Side-chain chemistry in a minibinder for a cyanobacterial Mov34/MPN/PAD-1 protein

A surface that mixes aromatic rings, charged side chains and exposed backbone sets a binder a double problem: it must cover nonpolar groups while supplying partners for any polar groups it takes out of water. The site considered here, on a Mov34/MPN/PAD-1 family protein from Cyanobacteriota, was such a surface. All structures and binding outcomes below were predicted by computer, and none was measured.

Target sequence: MALTLTQAHIERVQAHAEQAYPHEGCGLLVGLFDAVADQKTLVDVVLLDNAWTADVADNLAESGQGNSATMTKARRYCIDPKDLFETQRQAREKGLTIIGVYHSHPDAEAVPSECDRNLAWSSYSYIIASVRNGVAVDLQNWQLDSSHQFQPEPLKIAPASAAKDRMPLVVLK

Starting minibinder, 63 residues: GSTTFIVIPIRLDGKPIKILQAAMTEGRGVTLLVVPVPADVDVENMSDEERMAIVDRLLRENP

This is the structural model for those sequences.
Amino acid sequence: MALTLTQAHIERVQAHAEQAYPHEGCGLLVGLFDAVADQKTLVDVVLLDNAWTADVADNLAESGQGNSATMTKARRYCIDPKDLFETQRQAREKGLTIIGVYHSHPDAEAVPSECDRNLAWSSYSYIIASVRNGVAVDLQNWQLDSSHQFQPEPLKIAPASAAKDRMPLVVLK
Amino acid sequence: GSTTFIVIPIRLDGKPIKILQAAMTEGRGVTLLVVPVPADVDVENMSDEERMAIVDRLLRENP
Repeated sequence: MALTLTQAHIERVQAHAEQAYPHEGCGLLVGLFDAVADQKTLVDVVLLDNAWTADVADNLAESGQGNSATMTKARRYCIDPKDLFETQRQAREKGLTIIGVYHSHPDAEAVPSECDRNLAWSSYSYIIASVRNGVAVDLQNWQLDSSHQFQPEPLKIAPASAAKDRMPLVVLK
Repeated sequence: GSTTFIVIPIRLDGKPIKILQAAMTEGRGVTLLVVPVPADVDVENMSDEERMAIVDRLLRENP
């Protein structure tokens, strides 16, 4: 399993994560998923506002994940279901699908937490950007295995300049 | 193709709902869809055919 993206995608994610600091940034990954090659291709990142609320914390408390009333955007993220459904609608208009989630870890490593694992969905890629003192310092990609445990998912950086010569994409496949 | 489903209970605007995630494989491509379902619908105990009917209805009625 691998996620192919461009340097421009990485820069957009990192810039958004820095702008959200000291809070967690988040967004949705939109692209293509090839089941035969077991590969995802990122086309667009939809950058979102963090929708952490007391209602979300209540859902986590019911699952045993956290202390509901004391959590803030700085320590947690949540994607508003309305943004998820709207992004899905727009992706489908373009022949694309949601393939994952990005979020950031302010002053922490780009490694999934137990809370991230419990909220994670199968098949999605999970990009985590580490932001330390307002600067993005690391970016890692993860996927759940069949035991609901995160494993590293390789990032492949496609060369952006090769696409500018009027669609050599057929050659690149 | 093959289809797998995951059901996730959440709250939307303070009301409990469920999200039904479908991973639908057609040829080489995979489509990952999420569909809101009222919390009182027992999607966890439905057959896969019944879950797929919910997904198909949403696709026909809304993008």

At the start, the binder's first two strands lay against target Pro81, Phe85 and Trp121. Its third strand made backbone contact with target Phe33 and continued across the helix bearing Gln88, while its own helix reached target Arg92. Each round made one or more swaps in the best design so far and was judged against that design.

Round 1 tried Gln21Asn in the binder's second strand, and predicted affinity decreased sharply. Glutamine had rested against target Trp121, whereas the asparagine variant could not be placed reliably on the target. Asparagine keeps the amide but is one methylene shorter, which suggested that reach mattered here.

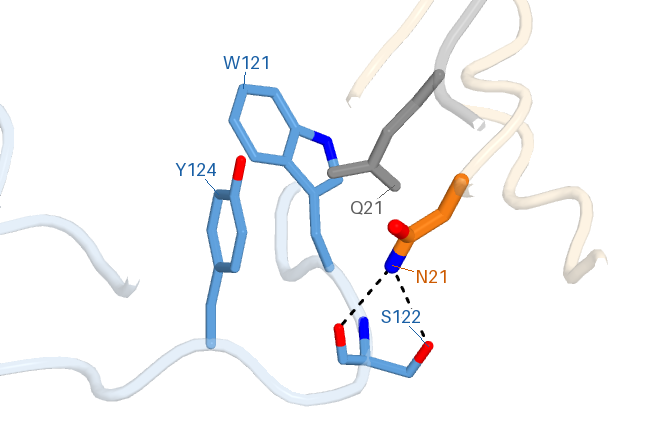
Gln21Asn near target Trp121, Ser122 and Tyr124, with the old side chain gray, the new one orange and target residues blue. Here and below, any dashes link polar atoms that lie close in one sampled model; some don't hold up in repeat predictions, and the text doesn't count them.

In round 2, Leu59Glu in the binder's helix came out behind in the prediction. Leucine had lain against target Arg92. Glutamate might seem a natural partner for arginine, but no dependable binding arrangement emerged. Arginine also has a hydrocarbon stem, and nonpolar contact with it may have been worth more than an exposed charge pair.

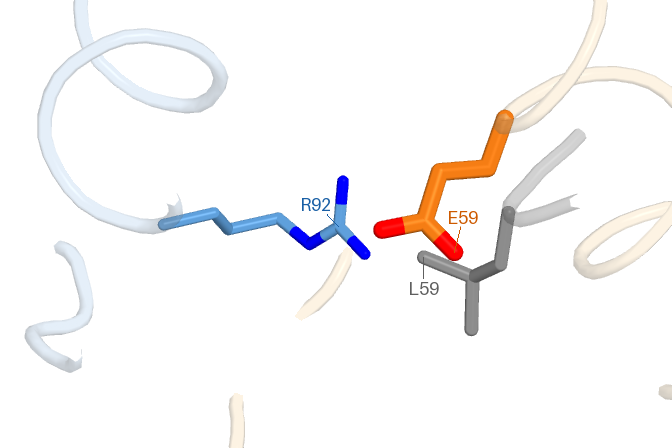
Leu59Glu beside target Arg92, with the variant laid onto the earlier design's pose.

Round 3 made the third-strand swap Thr31Ile, and the predicted effect was negative. Threonine had only grazed target Thr97, yet with isoleucine the binder's placement became uncertain. The swap removed a hydroxyl and added bulk, but so faint a contact did not explain the loss.

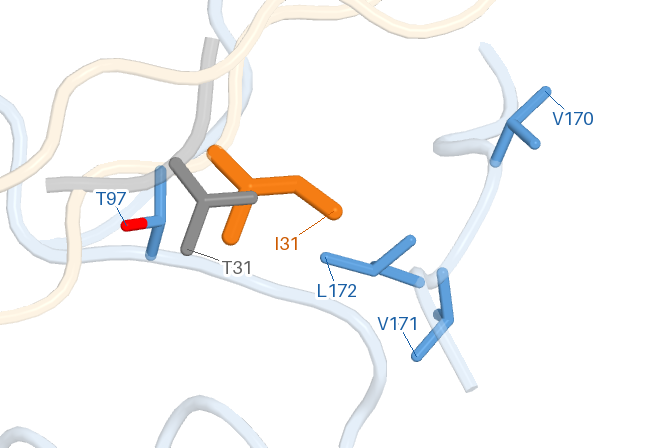
Thr31Ile with target Thr97, Val170, Val171 and Leu172.

Round 4 combined Arg11Ile + Leu12Ile + Asn62Gly, and predicted affinity was about unchanged, so the swaps were not kept. The binder nevertheless shifted. In its first strand, residue 11 moved from the edge of target Pro81 toward Asp55 and Asn59, and residue 12 left Pro81 and Lys82 for Cys78. The salt bridge from binder Asp13 to target Lys82 disappeared, as did the contacts of binder Ile10 with Pro81 and Ile19 with Phe85. Binder Leu58 and Pro63 now covered Phe85, with Gly62 brushing it, so gains and losses apparently cancelled.

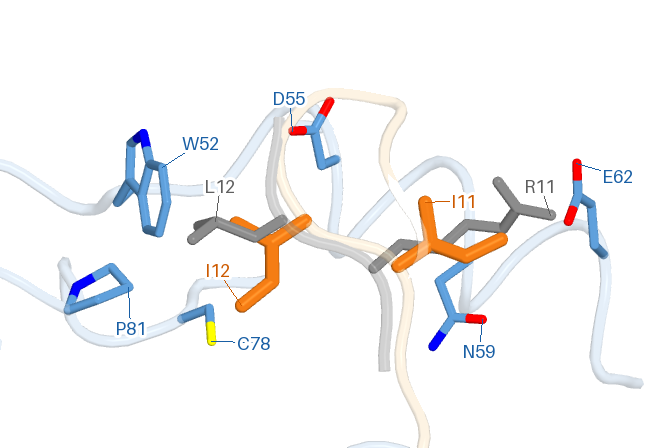
Arg11Ile + Leu12Ile near target Asp55, Asn59, Cys78 and Pro81, with the old binder laid onto the new pose.

With Arg28Leu in round 5, the modelled interface deteriorated. This binder loop arginine had lain along target Asp34 and Val36, forming a salt bridge to Asp34 and a backbone hydrogen bond to Ala35. Leucine gave no well-defined complex, plausibly because a hydrocarbon could not replace the charge pairing.

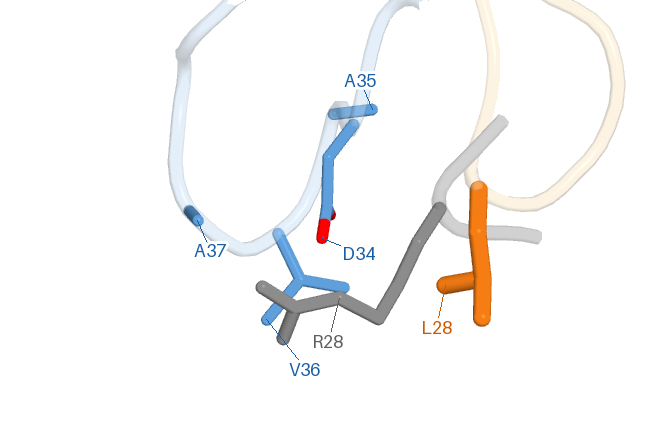
Arg28Leu beside target Asp34, Ala35, Val36 and Ala37.

Round 6 introduced Leu12Arg, which was expected to hurt badly. The first-strand leucine had nestled against target Pro81 and Lys82, and arginine left the binding mode unresolved. A positive charge next to lysine, in place of nonpolar cover for proline, was a likely cause.

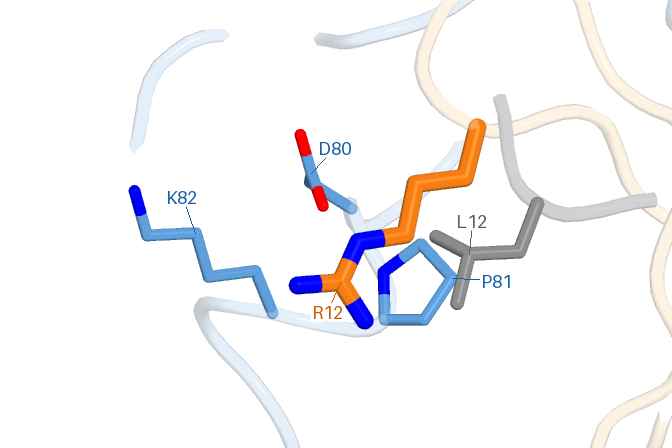
Leu12Arg with target Asp80, Pro81 and Lys82.

Round 7 returned to the binder's helix with Leu59Asp, and predicted affinity decreased. Where leucine had met target Arg92, aspartate produced no trustworthy placement. Both acids had now fared worse than leucine, supporting the inference that this contact relied on nonpolar surface.

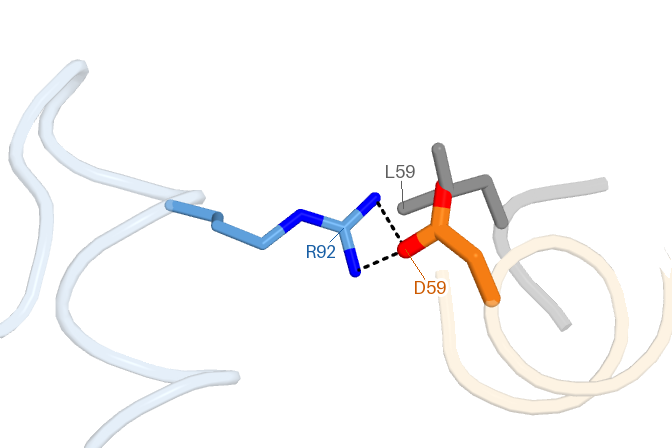
Leu59Asp next to target Arg92.

In round 8, Ile19Lys came out far behind in the prediction. From the second strand, isoleucine had touched the rings of both target Phe85 and Trp121, while the lysine variant found no convincing fit. Bringing a charge into that aromatic patch probably cost too much in lost hydration.

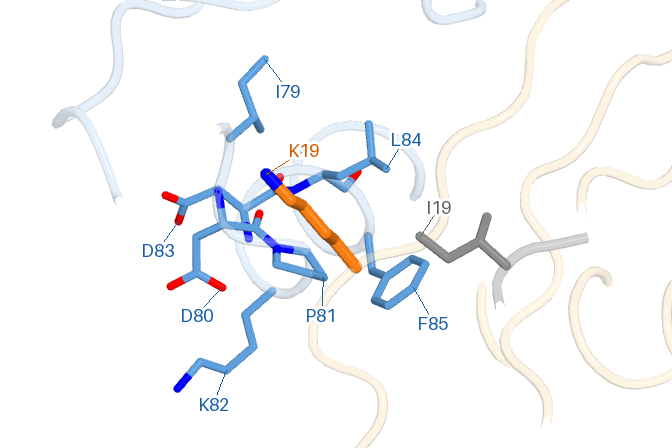
Ile19Lys near target Pro81, Leu84 and Phe85, with the variant laid onto the earlier design's pose.

Round 9 tested Ile19Tyr at the same position, and the predicted effect was strongly negative. The contacts with target Phe85 and Trp121 again gave way to an uncertain complex. Since an aromatic ring served no better than a charged chain, the space seemed to call for something both compact and nonpolar.

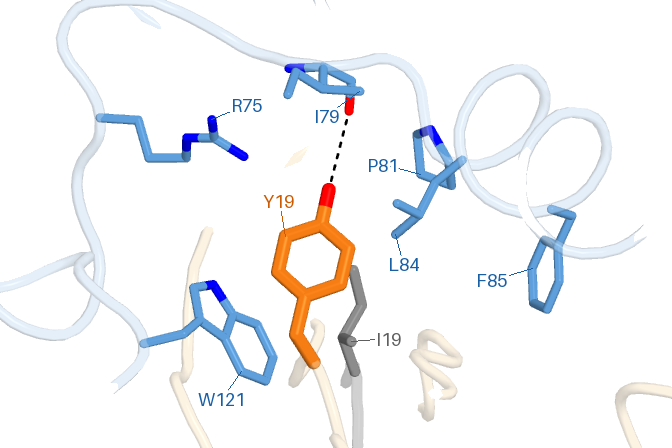
Ile19Tyr among target Pro81, Leu84, Phe85 and Trp121.

Round 10 brought Gln21Val, and the modelled interface deteriorated greatly. Glutamine's contact with target Trp121 was replaced by no clear arrangement at all. Valine and asparagine differ in polarity but are both shorter than glutamine, so insufficient reach fitted both results. The starting sequence remained the best design so far.

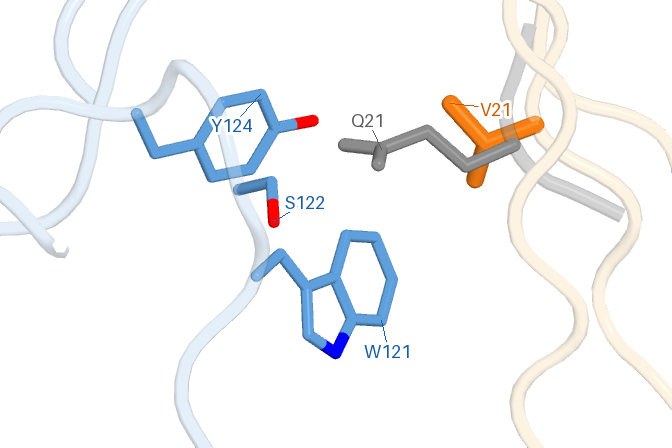
Gln21Val near target Trp121, Ser122 and Tyr124, with the variant laid onto the earlier design's pose.

Round 11 tried Ile8Gln in the first strand, and predicted affinity increased. Isoleucine had simply leaned on target Trp121, whereas glutamine formed a hydrogen bond to it. A tryptophan residue offers polar groups as well as a nonpolar face, and the amide apparently made use of them. Gln8 was carried forward.

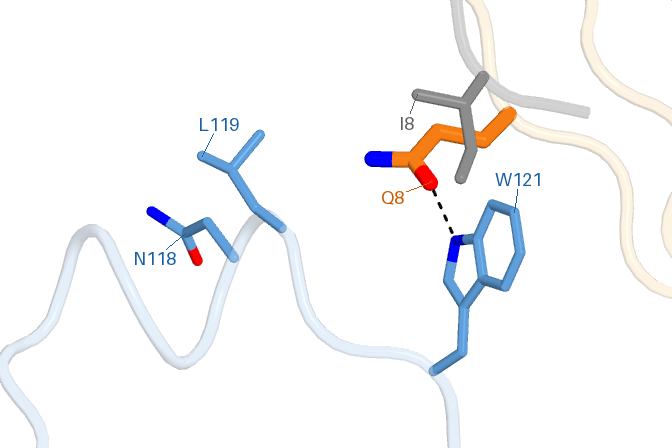
Ile8Gln with target Asn118, Leu119 and Trp121.

In round 12, Arg11Tyr was expected to hurt. The first-strand arginine had only skimmed target Pro81. Tyrosine settled against target Asn59, and binder Leu33 gained contact with target Arg92. These additions did not explain the decline, and Arg11 stayed.

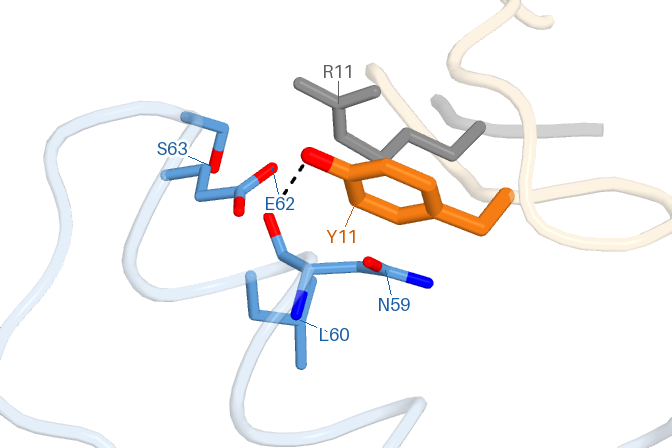
Arg11Tyr near target Asn59, Leu60, Glu62 and Ser63.

Round 13 made the swap Ile6Gln, and the modelled interface improved greatly. The first-strand isoleucine had hardly reached target Ser122. Glutamine lay against Trp121 and hydrogen-bonded to both the backbone and side chain of Ser122, probably satisfying groups that a hydrocarbon could not. Binder Gln8 moved its hydrogen bond from Trp121 to the backbone of target Ala120, and binder Val34 lost contact with Trp121. Gln6 joined the best design so far.

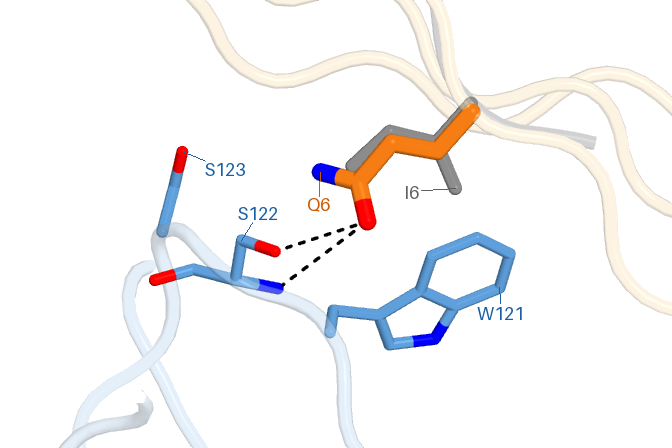
Ile6Gln beside target Trp121, Ser122 and Ser123.

For Thr31Met in round 14, the predicted effect was negative. Methionine kept threonine's marginal contact with target Thr97 and brushed Arg92, which offered little explanation. Taken with the isoleucine result, it hinted that this position preferred a small polar residue to a larger nonpolar one.

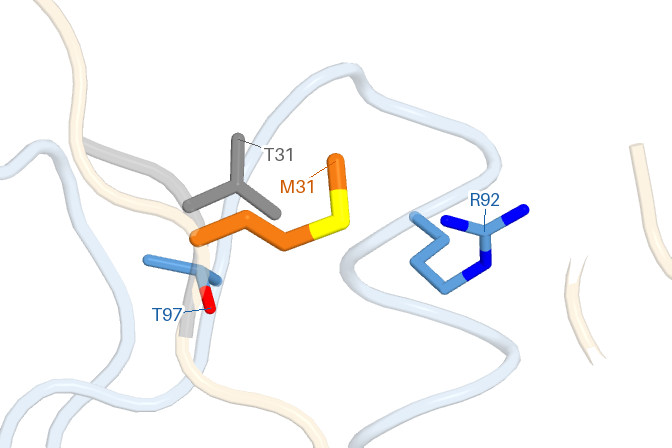
Thr31Met with target Arg92 and Thr97.

Round 15 placed Val34Asn in the third strand, and it came out ahead in the prediction. Valine had contacted target Leu84 and Phe85, with its backbone hydrogen-bonded to Gln88. Asparagine gave up Phe85, kept the rest, and added side-chain hydrogen bonds to Gln88 and Tyr124. Binder Gln21 also came to rest against Tyr124 and hydrogen-bonded to it. This polar network seemed to outweigh the lost nonpolar contact, and Asn34 was retained.

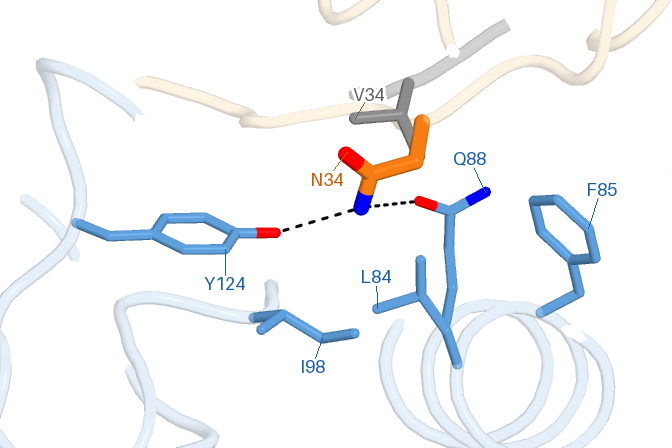
Val34Asn among target Leu84, Phe85, Gln88 and Tyr124.

With Val7Glu in round 16, predicted affinity decreased steeply. The first-strand valine had made only glancing contact with target Trp121, and glutamate found no lasting partner. Binder Leu12 and Ile17 gained contact with target Phe85, but binder Gln6 lost the hydrogen bonds it had by then to target Ala120 and Ser122. The harm therefore looked indirect, with the new charge unsettling its neighbor.

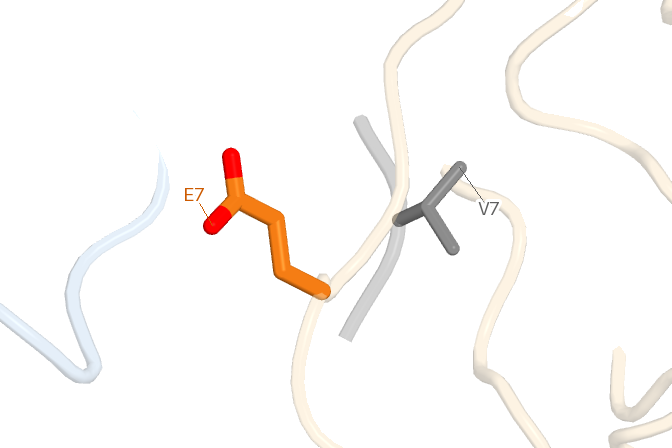
Val7Glu, with the old binder laid onto the new pose and no target residue close enough to draw.

Round 17 combined Val7Leu + Ile10Trp + Leu12Met, all in the first strand, and the prediction stayed about level. Leu7 grazed target Trp121 as valine had, and Met12 preserved the contacts with Pro81 and Lys82. Trp10 extended beyond target Pro81 to Ile79 and Leu84. Meanwhile, binder Gln6 lost its bond to the Ala120 backbone, and binder Gln21 no longer lay against Tyr124. The wider coverage may have been offset by those losses, and the set was not adopted.

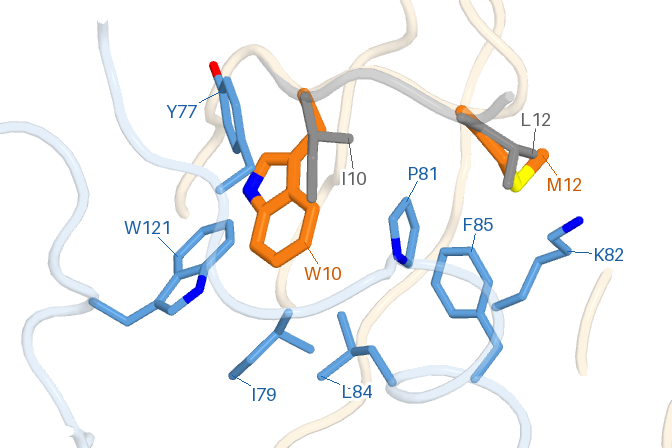
Ile10Trp + Leu12Met near target Ile79, Pro81, Lys82 and Leu84.

Round 18 combined Gln6Glu + Gly29Arg + Leu58Tyr, and the predicted effect was positive. Glu6 held on to target Trp121 and the hydrogen bonds to Ser122, though not the bond to Ala120. In the third strand, where glycine had scarcely met target Phe33, Arg29 hydrogen-bonded to the backbone of target Gly95. In the helix, Tyr58 hydrogen-bonded to target Gln88, whereas leucine had lacked a steady partner. Binder Gln21 stopped lying against Tyr124 but stayed hydrogen-bonded to it. The new polar links plausibly helped, although no single swap could be credited, and all three were kept.

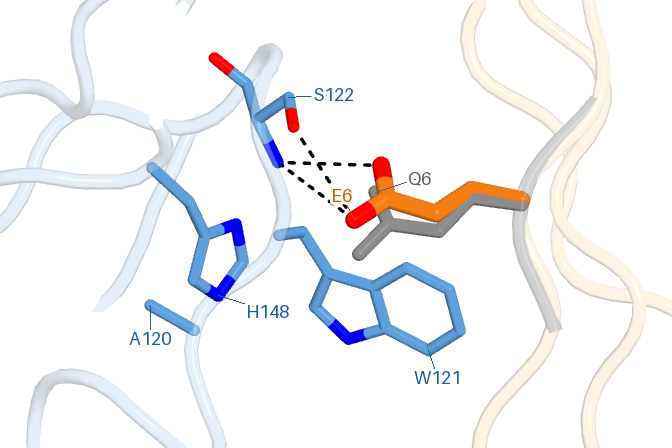
Gln6Glu with target Ala120, Trp121, Ser122 and His148.

That design was the best overall and came out far ahead of the start in the prediction. It differed from the start by Ile6Glu + Ile8Gln + Gly29Arg + Val34Asn + Leu58Tyr, and its interface was modelled with confidence.

Final sequence: GSTTFEVQPIRLDGKPIKILQAAMTEGRRVTLLNVPVPADVDVENMSDEERMAIVDRYLRENP

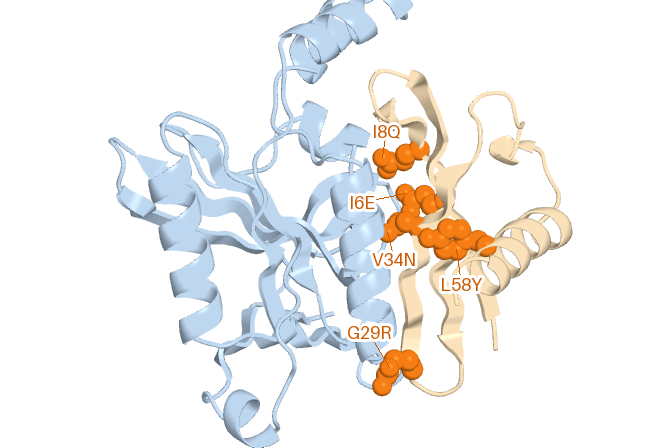
The whole final complex, with the target pale blue, the binder pale orange and side chains that differ from the start as orange spheres.

Taken together, the predictions favored a nonpolar patch bordered by well-placed hydrogen bonds. Binder positions 10, 12 and 19 covered target Pro81, Phe85 and Trp121, with compact isoleucine preferred at 19 and other nonpolar residues tolerated, in combination, at 10 and 12. The target loop from Leu119 to Ser122 was better served by long polar side chains: glutamine at binder position 8, and glutamine or, alongside other swaps, glutamate at 6. Binder Gln21 and Asn34 supplied amides for target Tyr124, and Asn34 also engaged Gln88. Elsewhere, binder Arg28 paired with target Asp34, next to the backbone pairing of binder Val30 with target Phe33, while Arg29 and Tyr58 were supported only as part of a group.

The predictions disfavored shortening binder residue 21, placing a positive charge at 12 or 19, and putting tyrosine at 11 or 19. They also went against acids at 7 or 59, larger nonpolar residues at 31, and leucine in place of the salt-bridging arginine at 28. Added polarity was favored where it could reach a specific partner on the target, with the nonpolar cover over Pro81 and the aromatic rings largely left in place.